Mutating a minibinder against a transposase domain

The target was the transposase IS200-like domain-containing protein from Ignavibacteria.

Target sequence: MKQRKSPRLKEYDYSIPNYYFVTICAEGQQNLFGKIAGEKVELNNKGKAVKDCLLEIKDHFTNIEIGEYVIMPNHFHAIIILSGYVGLRSPQPIINTQPDNNIDQLNENDQSGITTKHFSLSQIIAYFKYQSTKRINAGSNIKEKIWQRSFYDRIIRNERELYNIRRYIRSNPLKKHFDIIENLEI

Starting binder sequence: MTKEEFNKYRAKRAKEMLKDIDEIPDMADEAILYMELYVNIAEHYGWEDVAADAKDNLEELKRKAAQ

Computed backbone of the complex, before any changes:
């Protein structure tokens, strides 16, 4: 299943708190991250780095959570949840065990009246792509491009869509279970 | 985090990004979008001097990407 290159909706503000379904493909659709073994994906070291970087997003940003996800050999799907306007967490997220109240101010809808420029979905994905690429290439003498340019996204608008997308994510290794979400065909 | 902590982190990341886009293929678009985060944060807090420095970093990244 191939990711279609789909631009963001031009008139939608992707910094708005919402549930977003994203698909990000490996460069050249190469099986960089692992292989299908039976009904599971067996991740290699690159796939494990992708998983770690994905789960670490919430350690760098406020008001963001990672929902259901799957890392396939040549792409991944994830539900990215913006529970408020996204701000930056502590520069040393591992050391700071307390929520930073100053960072929570970035999550206020009032925008402080300064600008409406918030962290958009594209900026969060760029952070993820940057970090995962750097981590995968660490210790390698030959540096490689990891990700295809851009990504596919879909705004999850209601609980029925969320349920269907979760089912799609859970069954993606099997590839044959769902035709429910045709615009998410990869 | 404080203004000073943020500015130190911004400077460190910008230096790393400039090196990384020379060494890792086709990484400039991601670095540029990521550096825009620092501009947005500095502008949100009204840190005009930090925002100016972040914008300088962003322009340098763009120049290297155009090479």
């Amino acid at each position: 299943m191939k990711q279609r290159k789909s631009p963001r909706l031009k008139e939608y503000d992707y910094s708005i708190p919402n549930y977003y379904f994203v698909t990000i493909c490996a460069e050249g659709q190469q099986n960089l991250f692992g292989k299908i073994a039976g009904e599971k994906v067996e991740l290699n070291n690159k796939g494990k780095a992708v998983k770690d970087c994905l789960l670490e997003i919430k350690d760098h940003f406020t008001n963001i959570e990672i929902g259901e996800y799957v890392i396939m050999p040549n792409h991944f799907h994830a539900i990215i949840i913006l529970s408020g306007y996204v701000g930056l967490r502590s520069p040393q997220p591992i050391i700071n065990t307390q929520p930073d109240n100053n960072i929570d101010q970035l999550n206020e809808n009032d925008q402080s009246g300064i600008t409406t420029k918030h962290f958009s979905l594209s900026q969060i994905i760029a952070y993820f792509k940057y970090q995962s690429t750097k981590r995968i290439n660490a210790g390698s003498n030959i540096k490689e491009k990891i990700w295809q340019r851009s990504f596919y996204d879909r705004i999850i608008r209601n609980e029925r869509e969320l349920y269907n997308i979760r089912r799609y994510i859970r069954s993606n290794p099997l590839k044959k279970h769902f035709d429910i979400i045709e615009n998410l065909e990869i | 985090m404080t203004k000073e902590e943020f500015n130190k982190y911004r400077a460190k990341r910008a230096k790393e990004m400039l090196k990384d886009i020379d060494e890792i293929p086709d990484m400039a678009d991601e670095a540029i979008l990521y550096m825009e985060l620092y501009v947005n944060i500095a502008e949100h807090y009204g840190w005009e001097d930090v925002a100016a420095d972040a914008k300088d970093n962003l322009e340098e990244l763009k120049r290297k990407a155009a090479q």

Every structure and outcome here reflects a computational model's view of the interface, not a laboratory measurement.

1. D26E lengthened a binder loop aspartate that formed a salt bridge with target K145. Against the target, this form was predicted to perform worse than the running best, then the starting design. The mutant could not be placed reliably. Since the charge was preserved, side-chain length may matter in this loop.

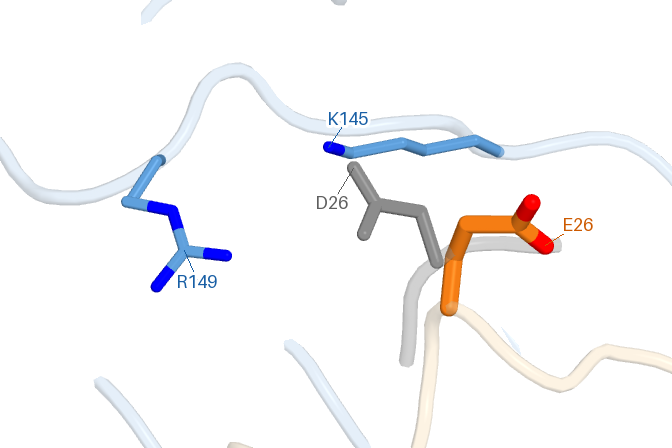
D26E is shown with the old side chain in gray, the new one in orange, and target K145 and R149 in blue. These views use one predicted model apiece and draw its polar contacts as dashes; the description keeps to bonds found in a majority of the models.

2. D29E lengthened an aspartate in binder helix 2 that paired with target R149. Its predicted binding was judged equivalent to the running best's, and it was not kept. The glutamate only grazed R149, suggesting that the original salt bridge contributed little.

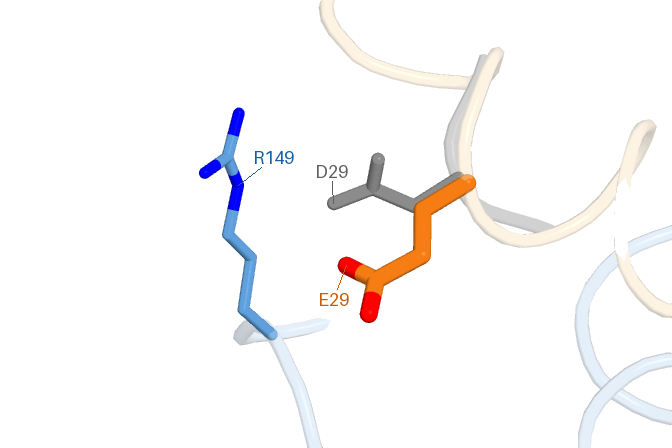
D29E is shown with target R149.

3. D20Q neutralized a helix 1 residue that hydrogen-bonded to target Y130 and formed a salt bridge with target K134. Versus the running best, it was predicted to bind worse. Its placement was uncertain, but an amide cannot form a salt bridge, which may explain the loss.

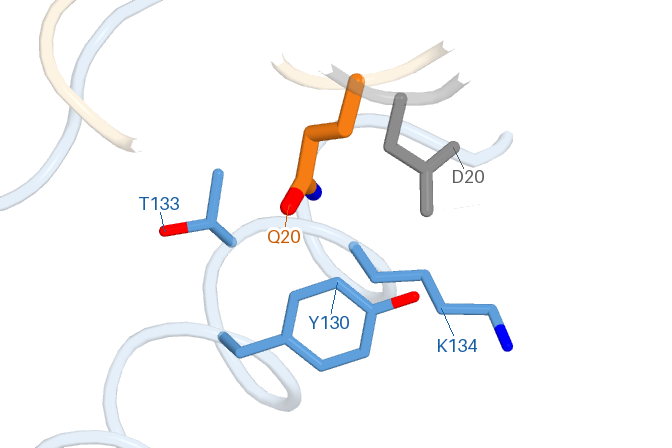
D20Q is shown with target Y130, T133 and K134.

4. P25V replaced the loop proline that rested against target K143 and E144. With this mutation, the binder was expected to be a looser partner. No dependable pose emerged. Proline restricts the backbone, so valine may have left the loop less well organized.

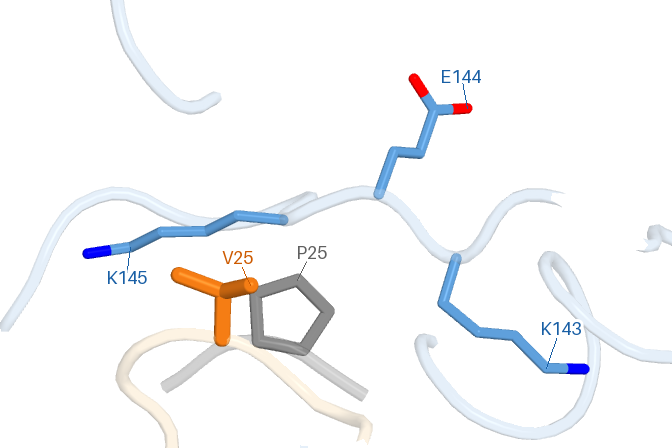
P25V is shown with target K143, E144 and K145.

5. P25Q/N40Y changed the same proline along with a helix 2 asparagine that touched target K117. This form was predicted to perform far worse than the running best. Its contacts could not be trusted. A freer loop, a crowded tyrosine or both could have been responsible.

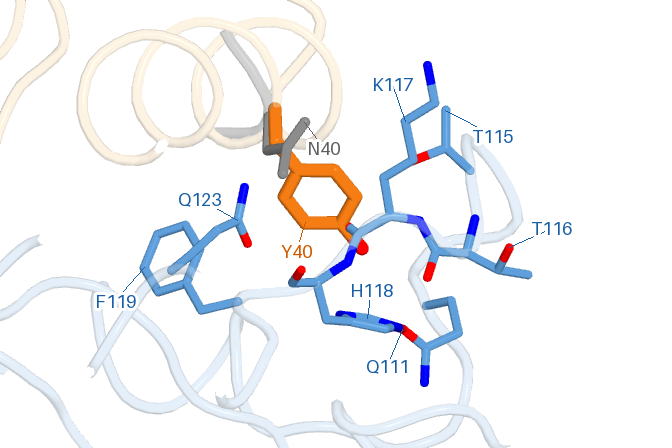
N40Y, laid onto the earlier design's pose, is shown with target residues including T116, K117, H118 and F119.

6. M17L/D26Q altered a helix 1 methionine lying against target Y130 and the aspartate paired with target K145. Its computed binding was judged worse than the running best's. The binder's position was unclear. Losing the loop aspartate was a plausible cause, as with D26E, but leucine's part could not be separated.

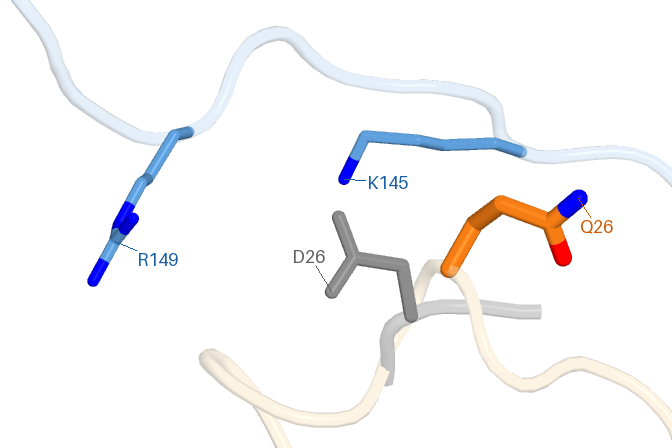
D26Q is shown with target K145 and R149.

7. E5V/Y45R replaced a helix 1 glutamate with no lasting target contact and a helix 2 tyrosine that touched target L106. It was predicted to bind about as well as the running best and was set aside. Neither new residue engaged the target consistently, although binder E30 gained contact with target A126. The L106 contact appeared dispensable.

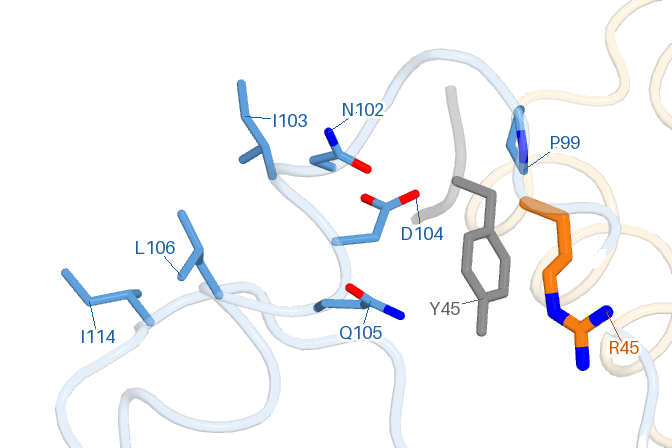
Y45R is shown with target residues including D104, L106 and I114.

8. P25A put a small side chain in place of the proline beside target K143 and E144. The modelled result was a looser partner than the running best, without a trustworthy pose. Valine and alanine had both fallen short, pointing to proline's backbone constraint more than its size.

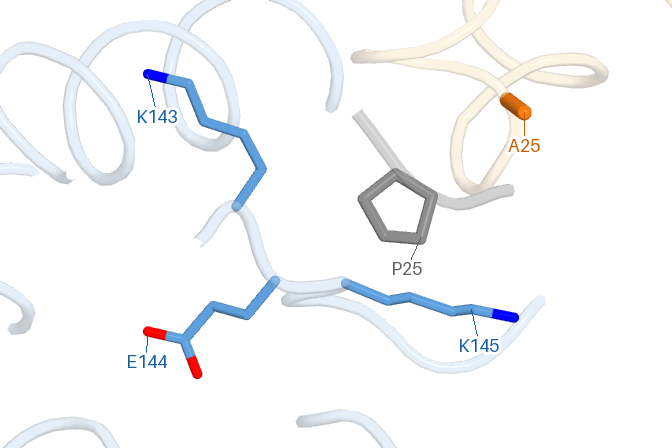
P25A, laid onto the earlier design's pose, is shown with target K143, E144 and K145.

9. A31I enlarged a helix 2 alanine that sat against target Y130. This form was predicted to perform far better and became the running best. Isoleucine kept that contact as the pose shifted. Binder I24 reached target Y130 and K134, and binder M27 reached target K129. The binder loop also gave up its I24 contact with target K143, its P25 contact with target E144 and its D26 salt bridge with target K145. The larger hydrophobic side chain probably filled space beside the aromatic ring and seated the binder better.

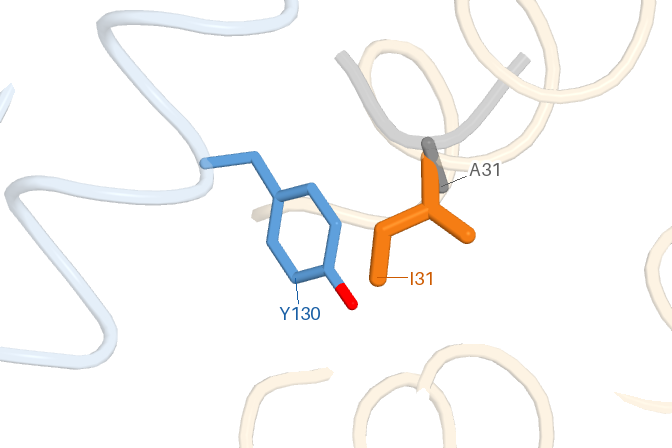
A31I is shown with target Y130.

10. F6M/I41N changed a helix 1 phenylalanine that skimmed target L88 and I114, and a helix 2 isoleucine that met target L88, I114, K117 and F119. Predicted binding was judged equivalent to the running best's, and neither mutation was kept. Methionine brushed target L88, the only contact asparagine retained. Binder H44 gained a hydrogen bond to target N107, while binder I24 lost target K134. The new polar contact may have offset the lost packing.

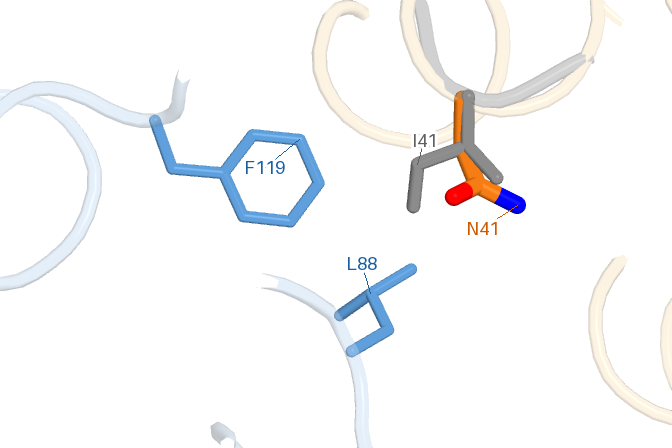
I41N is shown with target L88 and F119, with the old binder laid onto the new pose.

11. I24L/M35F changed the loop isoleucine lying against target Y130, T133 and K134, and a helix 2 methionine with no persistent target contact. The mutant was predicted to bind better than the running best, and both mutations were carried forward. Leucine kept target T133 and K134, left Y130, and reached N137 and K143. Binder Y34 also lost target Y130, and binder F35 found no regular partner on the target. Leucine branches farther from the backbone and may have suited this surface better, but phenylalanine could have helped within the binder, so neither could be credited alone.

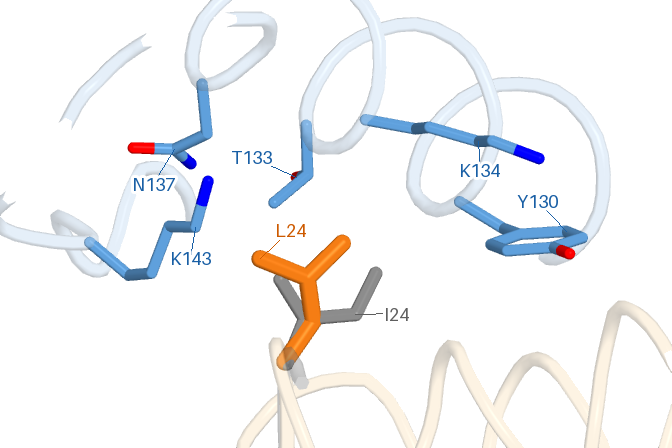
I24L is shown with target Y130, T133, K134, N137 and K143.

12. R13Q neutralized a helix 1 arginine that only brushed target Q131. The mutant was expected to be a tighter partner and became the running best. Glutamine made no lasting target contact, but the pose moved. Binder F6 and Y9 settled against target L88 as binder I41 left it, and binder Y34 traded packing against target H60 for F119. Local contacts did not explain the gain, though removing a positive charge near a lysine-rich surface may have helped.

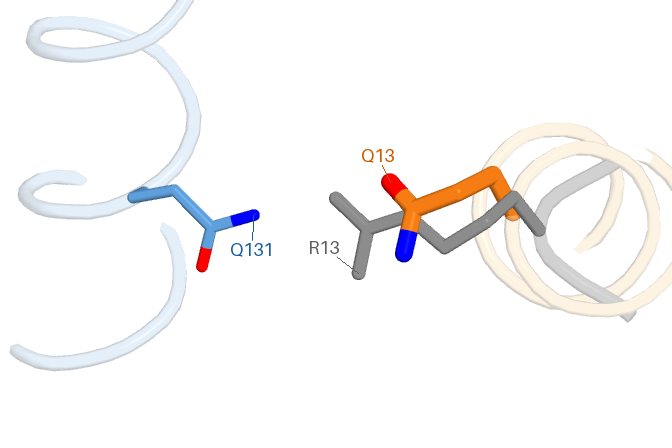
R13Q is shown with target Q131.

13. T2V/M17I replaced a threonine near the binder's N terminus, which had no consistent target partner, and the methionine against target Y130. This form was predicted to perform on a par with the running best and was not kept. Valine reached target I95 and isoleucine retained Y130. Binder Y34 regained packing against target H60, while binder L24 lost target T133. These gains and losses may have cancelled.

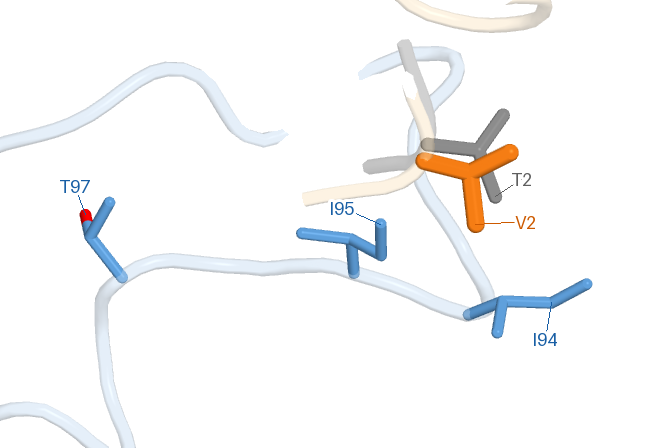
T2V is shown with target I94, I95 and T97.

14. L37V shortened a helix 2 leucine nestled among target K117, H118, F119 and Q123. Its computed binding was judged equivalent, leaving the running best in place. Valine held only target F119 and Q123, suggesting that those contacts sufficed here.

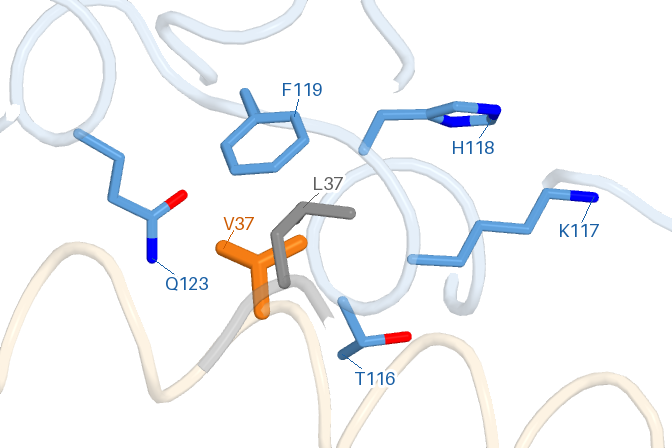
L37V is shown with target T116, K117, H118, F119 and Q123.

15. H44F exchanged a helix 2 histidine resting on target K117 for a nonpolar ring. It was predicted to bind about as well as the running best and was not adopted. Phenylalanine kept the contact, probably because either ring can lie along lysine's hydrocarbon chain.

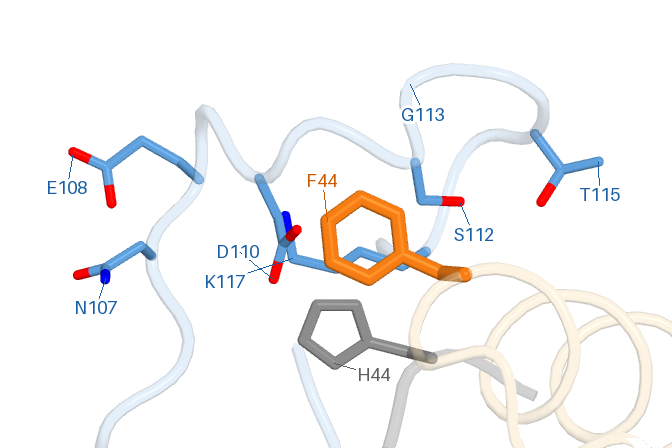
H44F is shown with target residues including N107, T115 and K117.

16. Y45F removed the hydroxyl from a helix 2 tyrosine in faint contact with target D104 and K117. The binder was expected to be an essentially unchanged partner, so the running best stood. Phenylalanine met target I114 in a shifted pose. Binder Y34 exchanged packing against target F119 for H60, binder I41 regained target L88, and binder L37 lost target K117 and H118. The rearrangement apparently brought no net benefit.

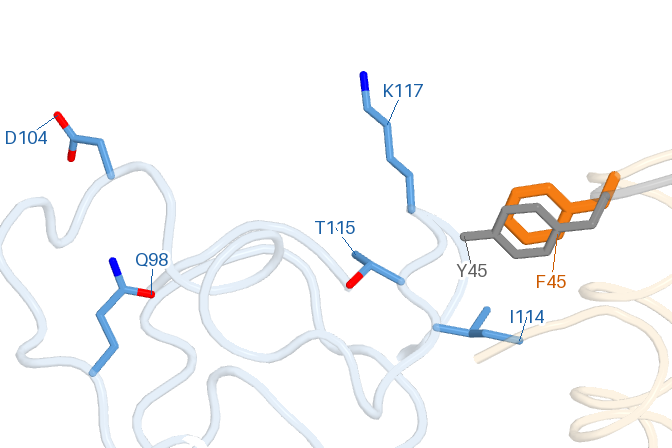
Y45F is shown with target residues including D104, I114 and K117.

The overall best design was R13Q/I24L/A31I/M35F. It was predicted to bind far better than the starting design, with a confidently modelled interface.

Final binder sequence: MTKEEFNKYRAKQAKEMLKDIDELPDMADEIILYFELYVNIAEHYGWEDVAADAKDNLEELKRKAAQ

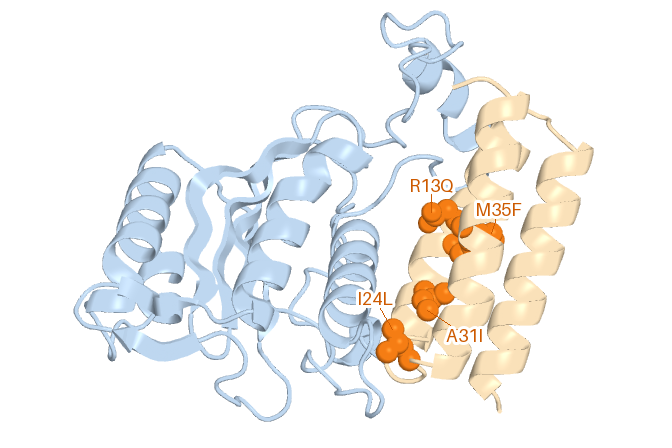
The final complex is shown with the target in pale blue, the binder in pale orange and the side chains changed from the start as orange spheres.

The predictions favored hydrophobic packing around target Y130, supplied by binder M17, M27 and I31. Isoleucine over alanine at position 31 was the clearest single gain. Nearby, binder L24, favored together with F35, covered target T133, K134, N137 and K143. Acidic binder residues E16 and D20 paired with target K134, and D20 also hydrogen-bonded to target Y130. At binder position 13, neutral glutamine was preferred to arginine.

Farther along the modelled interface, binder L33, Y34 and L37 covered the region around target F119, Q123 and Y127, while the aromatic binder residues F6, Y9 and Y38 gathered at target L88. Binder positions 29, 37, 44 and 45 tolerated similar side chains without gain. The predictions argued against neutralizing binder D20, replacing P25 or lengthening D26, although those mutations were tried only before A31I shifted the loop's contacts.